# Reading an Antibody Interface: Mutations Against a Bacterial Antitoxin-System Protein

The target is a putative toxin component of a toxin-antitoxin system from an unclassified Alistipes bacterium, and the sequence shown may be only one domain of it. The binder is an antibody Fv, a heavy and a light variable domain. Numbering is sequential along each chain as shown.

Target sequence: MREDLSQVLDQVRKVANETVPQGGRVFLFGSRARGDFRADSDWDFLVILQKDRIEKSDYDSVIYPLTLLGWKLGLDFVPVIYTENDWNNRKGTLFYHNVQTDSIKII

Starting antibody: VH: EVQLVESGGGLVQPGGSLRLSCAASGFFLAPYVIHWVRQAPGKGLEWVAYIFAKYGTTSYADSVKGRFTISADTSKNTAYLQMNSLRAEDTAVYYCARSNIVTRRGLEYWGQGTLVTVSS VL: DIQMTQSPSSLSASVGDRVTITCRASQSIRKYLAWYQQKPGKAPKLLIYSASTLQSGVPSRFSGSRSGTDFTLTISSLQPEDFATYYCQQYVNEFYTFGQGTKVEIK

The two are predicted to dock like this:
Amino acid sequence: MREDLSQVLDQVRKVANETVPQGGRVFLFGSRARGDFRADSDWDFLVILQKDRIEKSDYDSVIYPLTLLGWKLGLDFVPVIYTENDWNNRKGTLFYHNVQTDSIKII
Amino acid sequence: EVQLVESGGGLVQPGGSLRLSCAASGFFLAPYVIHWVRQAPGKGLEWVAYIFAKYGTTSYADSVKGRFTISADTSKNTAYLQMNSLRAEDTAVYYCARSNIVTRRGLEYWGQGTLVTVSS
Amino acid sequence: DIQMTQSPSSLSASVGDRVTITCRASQSIRKYLAWYQQKPGKAPKLLIYSASTLQSGVPSRFSGSRSGTDFTLTISSLQPEDFATYYCQQYVNEFYTFGQGTKVEIK
Repeated sequence: MREDLSQVLDQVRKVANETVPQGGRVFLFGSRARGDFRADSDWDFLVILQKDRIEKSDYDSVIYPLTLLGWKLGLDFVPVIYTENDWNNRKGTLFYHNVQTDSIKII
Repeated sequence: EVQLVESGGGLVQPGGSLRLSCAASGFFLAPYVIHWVRQAPGKGLEWVAYIFAKYGTTSYADSVKGRFTISADTSKNTAYLQMNSLRAEDTAVYYCARSNIVTRRGLEYWGQGTLVTVSS
Repeated sequence: DIQMTQSPSSLSASVGDRVTITCRASQSIRKYLAWYQQKPGKAPKLLIYSASTLQSGVPSRFSGSRSGTDFTLTISSLQPEDFATYYCQQYVNEFYTFGQGTKVEIK
């Protein structure tokens, strides 16, 4: 279980290092990060970029490579992407709190 | 409208080569996964290979690995299957089909197929 | 490596009959199973994806269900146009696998 998580995250880290621009961050959150997942649970990833707005090219270069990795592994990867500012605007929400409490840093 | 049209099938001798084309229209090919699936006469469907041109990713069934090469020319919006060292058991109708790794609905769109006959 | 075992290989039924075709995966494929219909001389047509979701334009007499690694296609009231061969197919990862097919003949 811990071994399987580590093996998946090593591959995610490799892809993220190749695709996420300098200063970007990636976290695993949700049930996979907490350890209370079901076999068919999603792998929820949070991507935070140091830029003013998210552009279509960010999906092409960052999000879809992660989705492709999930597909190759037979896992449901669900990456979400924010700018630093947009993520900070979510302070005070339950979602923000849960990620801050439960997440595992990838890069 | 989304269309896939295969071409390039025909009669070829064992050990020969043939290149199939899958011309896509109504969508840009590169951001989708294009598959080849074959069906021998009177038999079931067998997955052969895919290409995900946008990310340069390909994979092959063991039965064709080393003999078949899938490729794409995004400027022509066309995928290709280069078939070398052909054998009698490669005789089949070859279909190209499209999937989307994001929506994950299997093989939603199929071409009409092109027949490859490998015979002396 | 995922084998899809489909049964029966053929069946004969009358118009109006309830027809059931089964497919078993050799390991977990989660919900990622599709059903296709193929009529003679034509390409396969997607009927059902994600085990139970009906493709647009497919008659509601077709349905799919899942119990673990066992999957079922049901035709609630067989029609003359349902004469065809049916295939299940797993797409949980990059290596797609089809069942061997079920030929449905109408008397």

The site combines helical residues D60, Y64, P65, T67, L68, W71 and K72 with loop residues D40, G74, L75 and D76. It offers a greasy, aromatic surface around Y64, L68 and W71, with acidic residues at D60 and D76. In the starting model, the heavy chain covers most of the helical surface, while the light chain reaches the loop and W71. The structures, and every effect on binding described here, are a model's presumably sensible guesses; nothing has been measured.

Each variant is compared with the parent, the best design so far. A mutation is carried forward only if its variant becomes the new parent.

## 1. Heavy T57S

The first parent is the starting antibody. What happens when T57 in CDR-H2 of the heavy chain becomes serine, a similar side chain with one methyl group fewer?

Predicted binding is improved, and T57S is carried forward. Both threonine and serine make only slight contact with the target's L68 and K72. The one gain is elsewhere: light R30 now also touches the target's L75. The smaller side chain may ease the local fit, but these contacts don't really explain the result.

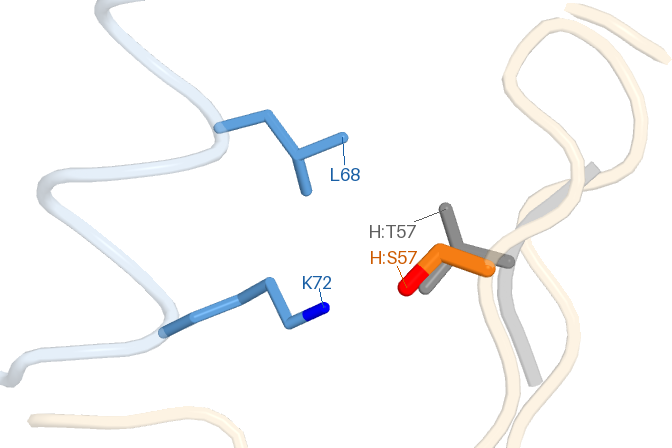
Close-up of heavy T57S near the target's L68 and K72, with the old side chain in gray, the new one in orange and the target's residues in blue. Here and below, any dashes link polar atoms that lie close in one sampled model; a bond that most other predictions lack is treated as absent in the text.

## 2. Heavy G56D

Next door in CDR-H2, what does an acidic side chain do in place of the glycine at heavy position 56?

Predicted binding is essentially unchanged, so the parent stays as it was, with S57. Neither G56 nor D56 has a lasting contact with the target. A charge that meets no partner probably has little to contribute here.

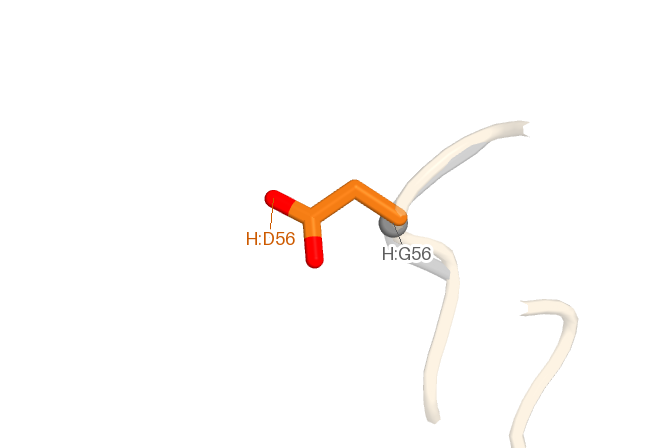
Close-up of heavy G56D, with no target residue close enough to be drawn.

## 3. Light Y91D

Now to CDR-L3 of the light chain. Can Y91, a large aromatic residue, be exchanged for a small, negatively charged aspartate?

This variant is a far poorer predicted binder, and the mutation is dropped. The direct contacts hardly show why: Y91 only grazes the target's W71, and so does D91. Light R30 does lose its contact with the target's L75. A likely reason is that a negative charge is unwelcome so near an aromatic surface.

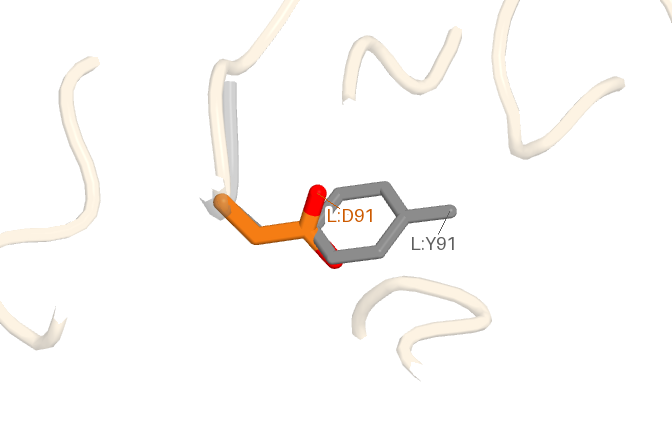
Close-up of light Y91D, with no target residue close enough to be drawn.

## 4. Heavy S57L with light V92Y

What if two positions gain bulk together, with leucine at heavy 57 in CDR-H2 and tyrosine at light 92 in CDR-L3?

The pair ranks far worse, and the parent stands. In the parent, S57 lightly touches the target's L68 and K72, while V92 lightly touches W71 and G74. The variant's placement on the target is too uncertain to say what replaces those contacts. Both new side chains are larger, so crowding is a plausible cause, but the pair can't show which mutation matters more.

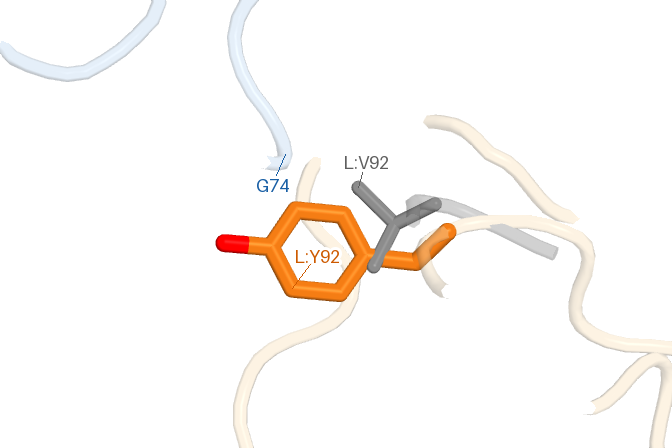
Close-up of light V92Y near the target's G74.

## 5. Heavy Y55T with heavy I101L

Heavy Y55 lies in CDR-H2 and heavy I101 in CDR-H3. How does the antibody fare with threonine at the first and leucine at the second?

It comes out behind in the prediction, and neither mutation is kept. Y55 lies against the target's Y64, P65 and L68, and its side chain hydrogen-bonds to the backbone of D60. T55 keeps only L68. L101, by contrast, still covers T67, L68 and W71, as I101 did. Heavy F52 picks up Y64 and heavy S57 picks up L68, but light R30 loses L75. Threonine is probably too small to replace the tyrosine's contacts, though the share owed to I101L remains open.

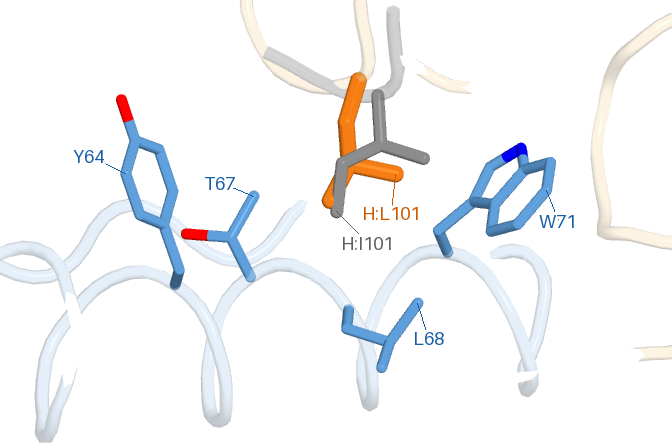
Close-up of heavy I101L near the target's Y64, T67, L68 and W71.

## 6. Heavy Y55T with light Y32R

Suppose Y55T is paired instead with an arginine at light 32 in CDR-L1. Does a new positive charge facing an acidic site change the picture?

Predicted binding is reduced by a wide margin, and the parent is unchanged. T55 again retains L68 but not the contacts with Y64 and P65, nor the hydrogen bond to the backbone of D60. In the parent, light Y32 rests against the target's D76 and hydrogen-bonds to it; R32 forms a salt bridge with D76 instead. New contacts appear too: heavy H35 and F52 reach W71 and Y64, and the backbone of light N93 hydrogen-bonds to W71. The added charge pairing evidently doesn't make up for what the two mutations cost together.

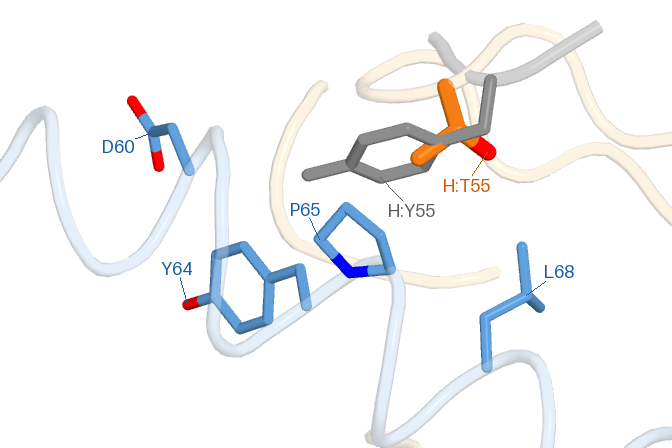
Close-up of heavy Y55T near the target's D60, Y64, P65 and L68.

## 7. Heavy F52L with heavy T58K

Both of these positions are in CDR-H2. What follows when F52 becomes the smaller, non-aromatic leucine and T58 becomes a positively charged lysine?

The variant is a better predicted binder and becomes the parent, now carrying L52, S57 and K58. L52 still covers the target's L68, as F52 did, so the greasy contact survives the loss of the ring. Neither T58 nor K58 holds a stable contact with the target. Heavy S57 now sits more firmly against L68. Leucine suits this greasy patch, but the prediction doesn't divide the credit between the two mutations.

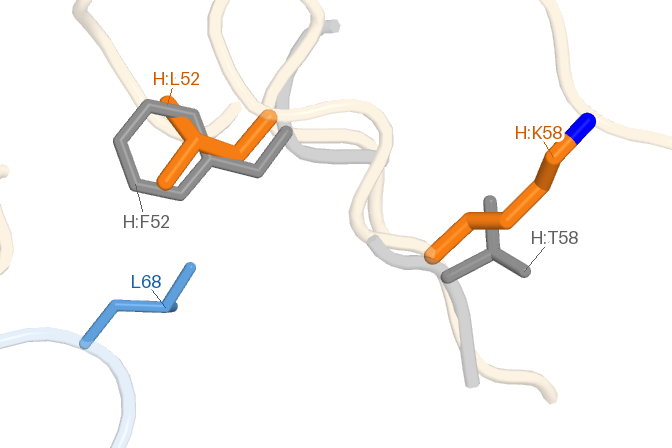
Close-up of heavy F52L and T58K near the target's L68.

## 8. Heavy Y50M with heavy I101F

Heavy Y50 in CDR-H2 and heavy I101 in CDR-H3 both meet the target's greasy surface. Can methionine and phenylalanine stand in for them?

In the prediction the variant roughly ties with the parent, which therefore stays. M50 still touches W71, and F101 still covers T67, L68 and W71. Around them, heavy Y55 loses a contact with D60 and heavy S57 loses one with L68. Both replacements are large and mostly nonpolar, which probably lets them hold the same surface, although the pair could hide opposing effects.

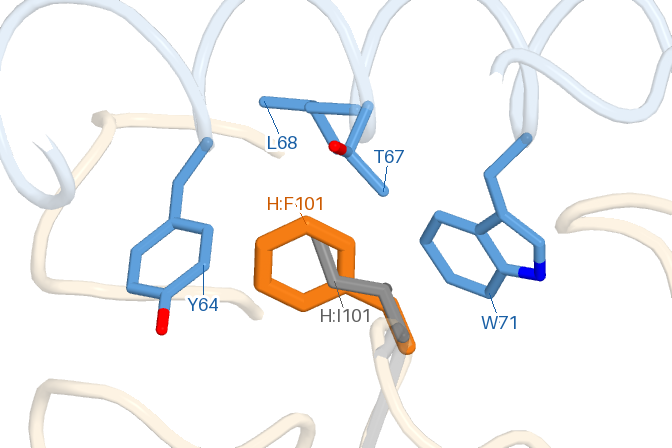
Close-up of heavy I101F near the target's Y64, T67, L68 and W71.

## 9. Light V92H with light N93F

Returning to CDR-L3, how does the light chain tolerate histidine at 92 and phenylalanine at 93, both bulkier than the originals?

It ranks much worse, and both mutations are dropped. V92 makes light contact with the target's W71 and G74, and N93 with W71, K72 and G74. No dependable placement emerges for the variant, so its new contacts can't be read. Added bulk in this loop may again be the problem, with the two positions left unseparated.

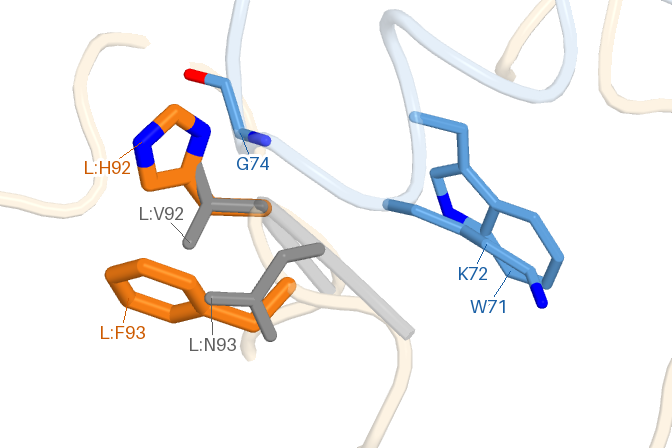
Close-up of light V92H and N93F near the target's W71, K72 and G74.

## 10. Heavy S57N with light Y96V

Here heavy S57 in CDR-H2 becomes asparagine while light Y96 in CDR-L3 becomes valine. Is the interface equally content with both?

The variant falls far behind in the prediction. In the parent, S57 lies against the target's L68 and hydrogen-bonds to K72; N57 only brushes the two. Y96 lies against W71, whereas V96 has no lasting contact. Heavy Y55 also loses a contact with D60. Valine is smaller and has no aromatic ring, which probably explains the lost W71 contact, but the penalty belongs to the pair.

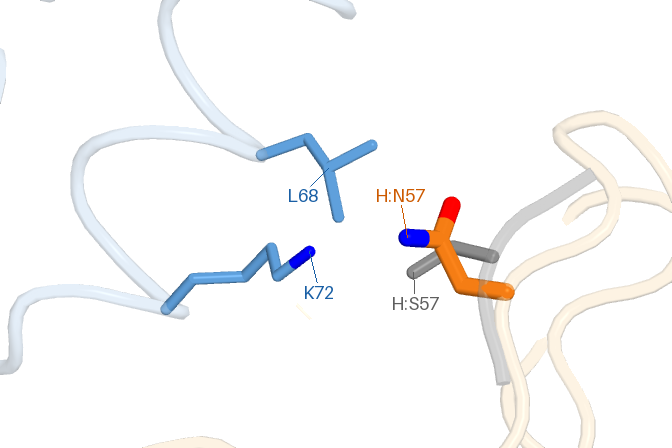
Close-up of heavy S57N near the target's L68 and K72.

## 11. Heavy I101R with light Y32D

What if charge is placed at two contact positions, arginine at heavy 101 in CDR-H3 and aspartate at light 32 in CDR-L1?

This is a far poorer predicted binder, and the parent holds. I101 covers the target's T67, L68 and W71, while Y32 hydrogen-bonds to D76 and rests against it. The variant can't be placed reliably, so its own contacts stay unknown. D32 would bring a second negative charge towards D76, a likely source of repulsion, but the loss can't be assigned to either mutation alone.

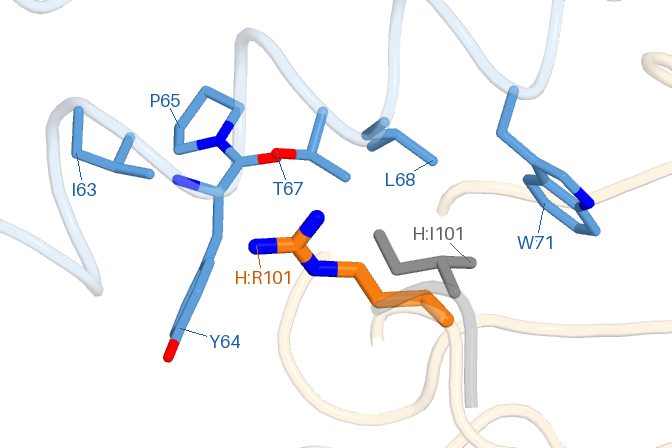
Close-up of heavy I101R, laid onto the earlier design's pose, near the target's I63, Y64, P65, T67, L68 and W71.

## 12. Heavy Y50F with heavy I101Y

Position 50 loses a hydroxyl group and position 101 gains an aromatic ring that carries one. Does this exchange within the heavy chain matter?

Predicted binding drops sharply. Yet F50 still touches the target's W71, and Y101 still covers T67, L68 and W71. The losses lie nearby: heavy Y55 gives up contacts with D60 and Y64, and heavy S57 gives up L68, while heavy R104 gains W71. The larger tyrosine may be disturbing its neighbors, but the contacts explain the size of the drop only in part.

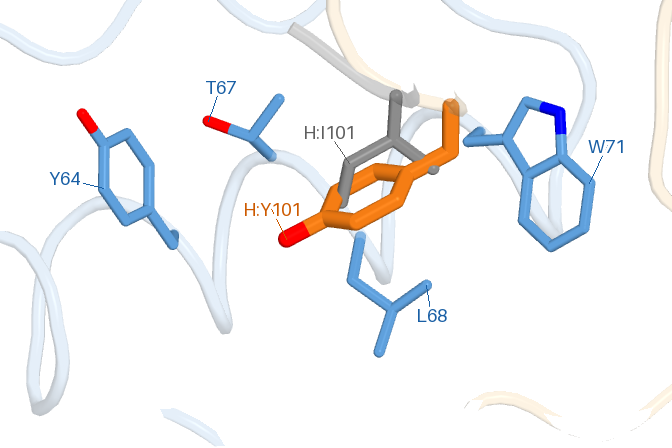
Close-up of heavy I101Y near the target's Y64, T67, L68 and W71.

## 13. Heavy Y50F with light Y32F

This time each chain loses one hydroxyl, at heavy 50 in CDR-H2 and light 32 in CDR-L1. How much can such small changes do?

The variant ranks far worse, and the parent remains. Y50 touches the target's W71, and Y32 both hydrogen-bonds to D76 and rests against it. The model can't settle on a position for the variant. Phenylalanine's side chain cannot hydrogen-bond, so the link from light 32 to D76 is probably lost, but Y50F may contribute as well.

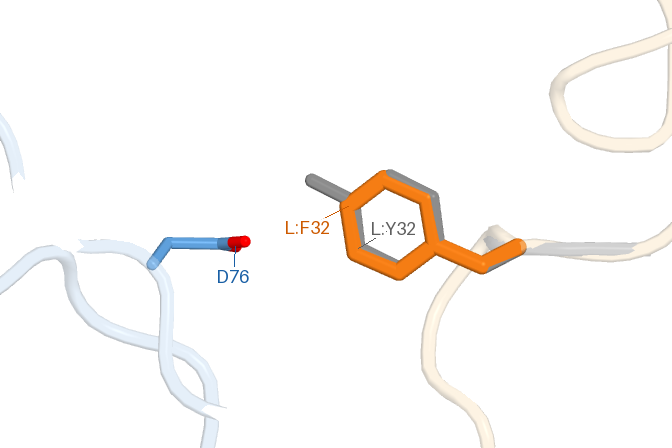
Close-up of light Y32F, laid onto the earlier design's pose, near the target's D76.

## 14. Heavy N100S with light Y91D

Light Y91D comes back, now joined by serine at heavy 100 in CDR-H3. Does the company change its fortunes?

It doesn't: the pair comes out far behind in the prediction. Neither N100 nor S100 makes a stable contact with the target, and light 91 only skims W71 before and after. Heavy R104 gains a contact with W71. The negative charge at light 91 remains the likelier suspect, given its earlier result alone, though N100S isn't tested by itself.

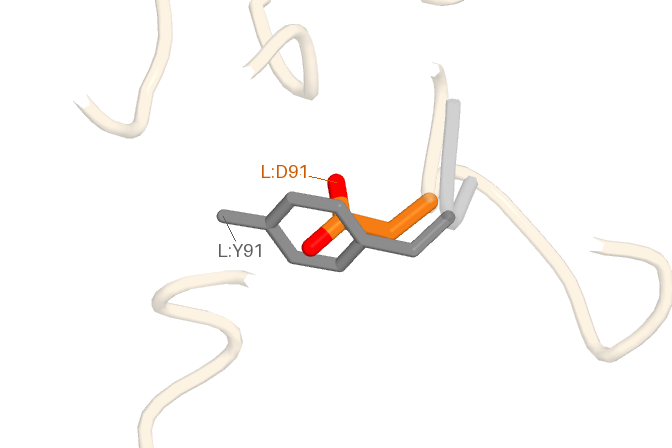
Close-up of light Y91D, with no target residue close enough to be drawn.

## 15. Heavy I101L

Leucine at heavy 101 now stands alone. Is it interchangeable with isoleucine, which has the same size and the same greasy character?

Not according to the prediction, which ranks this variant worse. L101 keeps the target's L68 and W71 and touches Y64, but loses T67. Heavy V33 also lets go of W71, and heavy Y55 loses a contact with D60. Since size and polarity match, the different branching of the side chain is the probable cause.

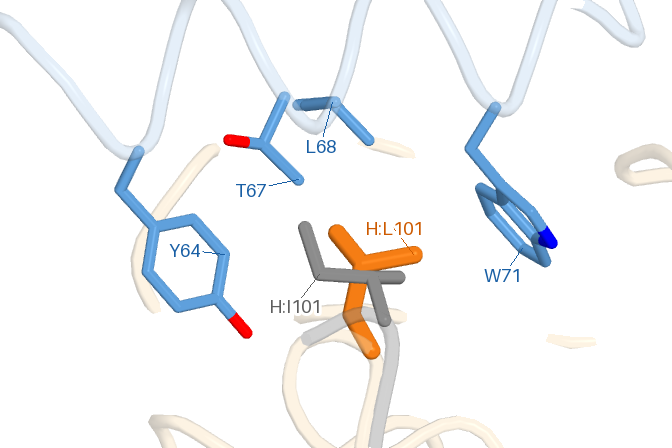
Close-up of heavy I101L near the target's Y64, T67, L68 and W71.

## 16. Light Y91D

How does Y91D in CDR-L3 behave as the only mutation on the present parent, with L52, S57 and K58 in place?

It is again a far poorer predicted binder. Light 91 still only skims the target's W71. Heavy L52 and I101 both gain Y64, while heavy V33 loses W71 and heavy S57 loses L68. This mixed exchange doesn't account for so large a drop; an unfavorable negative charge remains a reasonable inference.

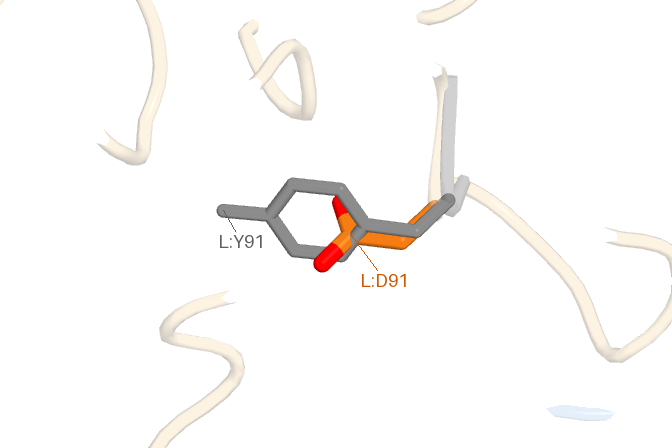
Close-up of light Y91D, with no target residue close enough to be drawn.

## 17. Light R30N with light Y32A

Two CDR-L1 residues shrink together, arginine to asparagine at 30 and tyrosine to alanine at 32. Can the light chain spare them?

Predicted binding is greatly reduced, and the parent stays. R30 touches the target's D40, hydrogen-bonds to the backbone of G74 and forms a salt bridge with D76. Y32 hydrogen-bonds to D76 and rests against it. The variant has no trustworthy placement, but N30 carries no positive charge with which to form that salt bridge. The pair leaves the two losses entangled.

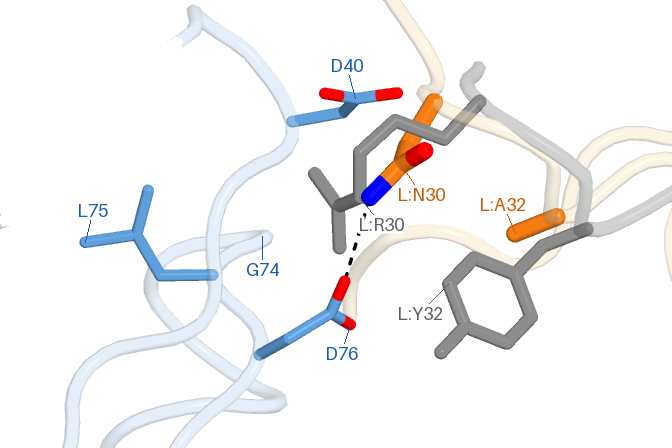
Close-up of light R30N and Y32A near the target's D40, G74, L75 and D76.

## 18. Heavy P31S with heavy V33P

In CDR-H1, proline leaves position 31 and enters position 33. What does this do to the heavy chain's hold?

The variant comes out ahead in the prediction, and both mutations are carried forward. S31 and P33 each make slight contact with the target's Y64; P31 had no lasting contact, and V33 gives up W71. Heavy L52 and I101 now reach Y64, while K54 loses a contact with D60 and S57 one with L68. Proline is rigid, so the loop may be reshaped in a way that favors the Y64 contacts, but the two mutations aren't separated.

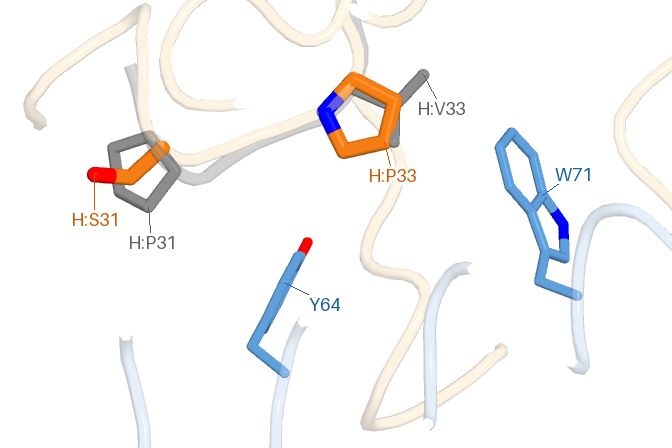
Close-up of heavy V33P and P31S near the target's Y64 and W71.

## The best design and its lessons

The overall best is this last variant, which carries heavy P31S, V33P, F52L, T57S and T58K. It ranks far better than the starting antibody in the prediction.

Final antibody: VH: EVQLVESGGGLVQPGGSLRLSCAASGFFLASYPIHWVRQAPGKGLEWVAYILAKYGSKSYADSVKGRFTISADTSKNTAYLQMNSLRAEDTAVYYCARSNIVTRRGLEYWGQGTLVTVSS VL: DIQMTQSPSSLSASVGDRVTITCRASQSIRKYLAWYQQKPGKAPKLLIYSASTLQSGVPSRFSGSRSGTDFTLTISSLQPEDFATYYCQQYVNEFYTFGQGTKVEIK

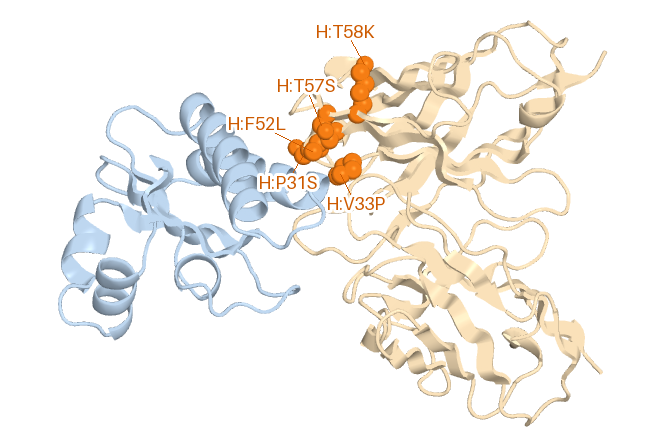
The whole final complex, with the target in pale blue, the binder in pale orange and the side chains that differ from the start as orange spheres.

What does this target want from a binder? The predictions favor greasy and aromatic side chains over Y64, L68 and W71, framed by polar or charged partners for D60, K72 and D76.

On the heavy chain, position 101 favors isoleucine: leucine alone ranks worse, and phenylalanine only ties, alongside Y50M. Position 55 favors tyrosine, since both pairs containing threonine fall behind. Position 50 touches W71; methionine appears in a tie, phenylalanine only in pairs that rank far worse. At 57, small serine beats threonine, while leucine and asparagine appear only in losing pairs. Leucine serves well at 52, though it arrived with T58K. K54 and R104 form salt bridges with D60 and D76, but neither was varied.

On the light chain, R30 and Y32 serve the D76 side, and every variant that changes them falls far behind, always as part of a pair. Y96 supplies an aromatic contact to W71. Y91 should stay, even though it hardly meets the target.

The clearest thing to avoid is aspartate at light 91. More tentatively, the predictions also disfavor extra bulk at light 92 and 93, and loss of the tyrosine at light 32, even to phenylalanine.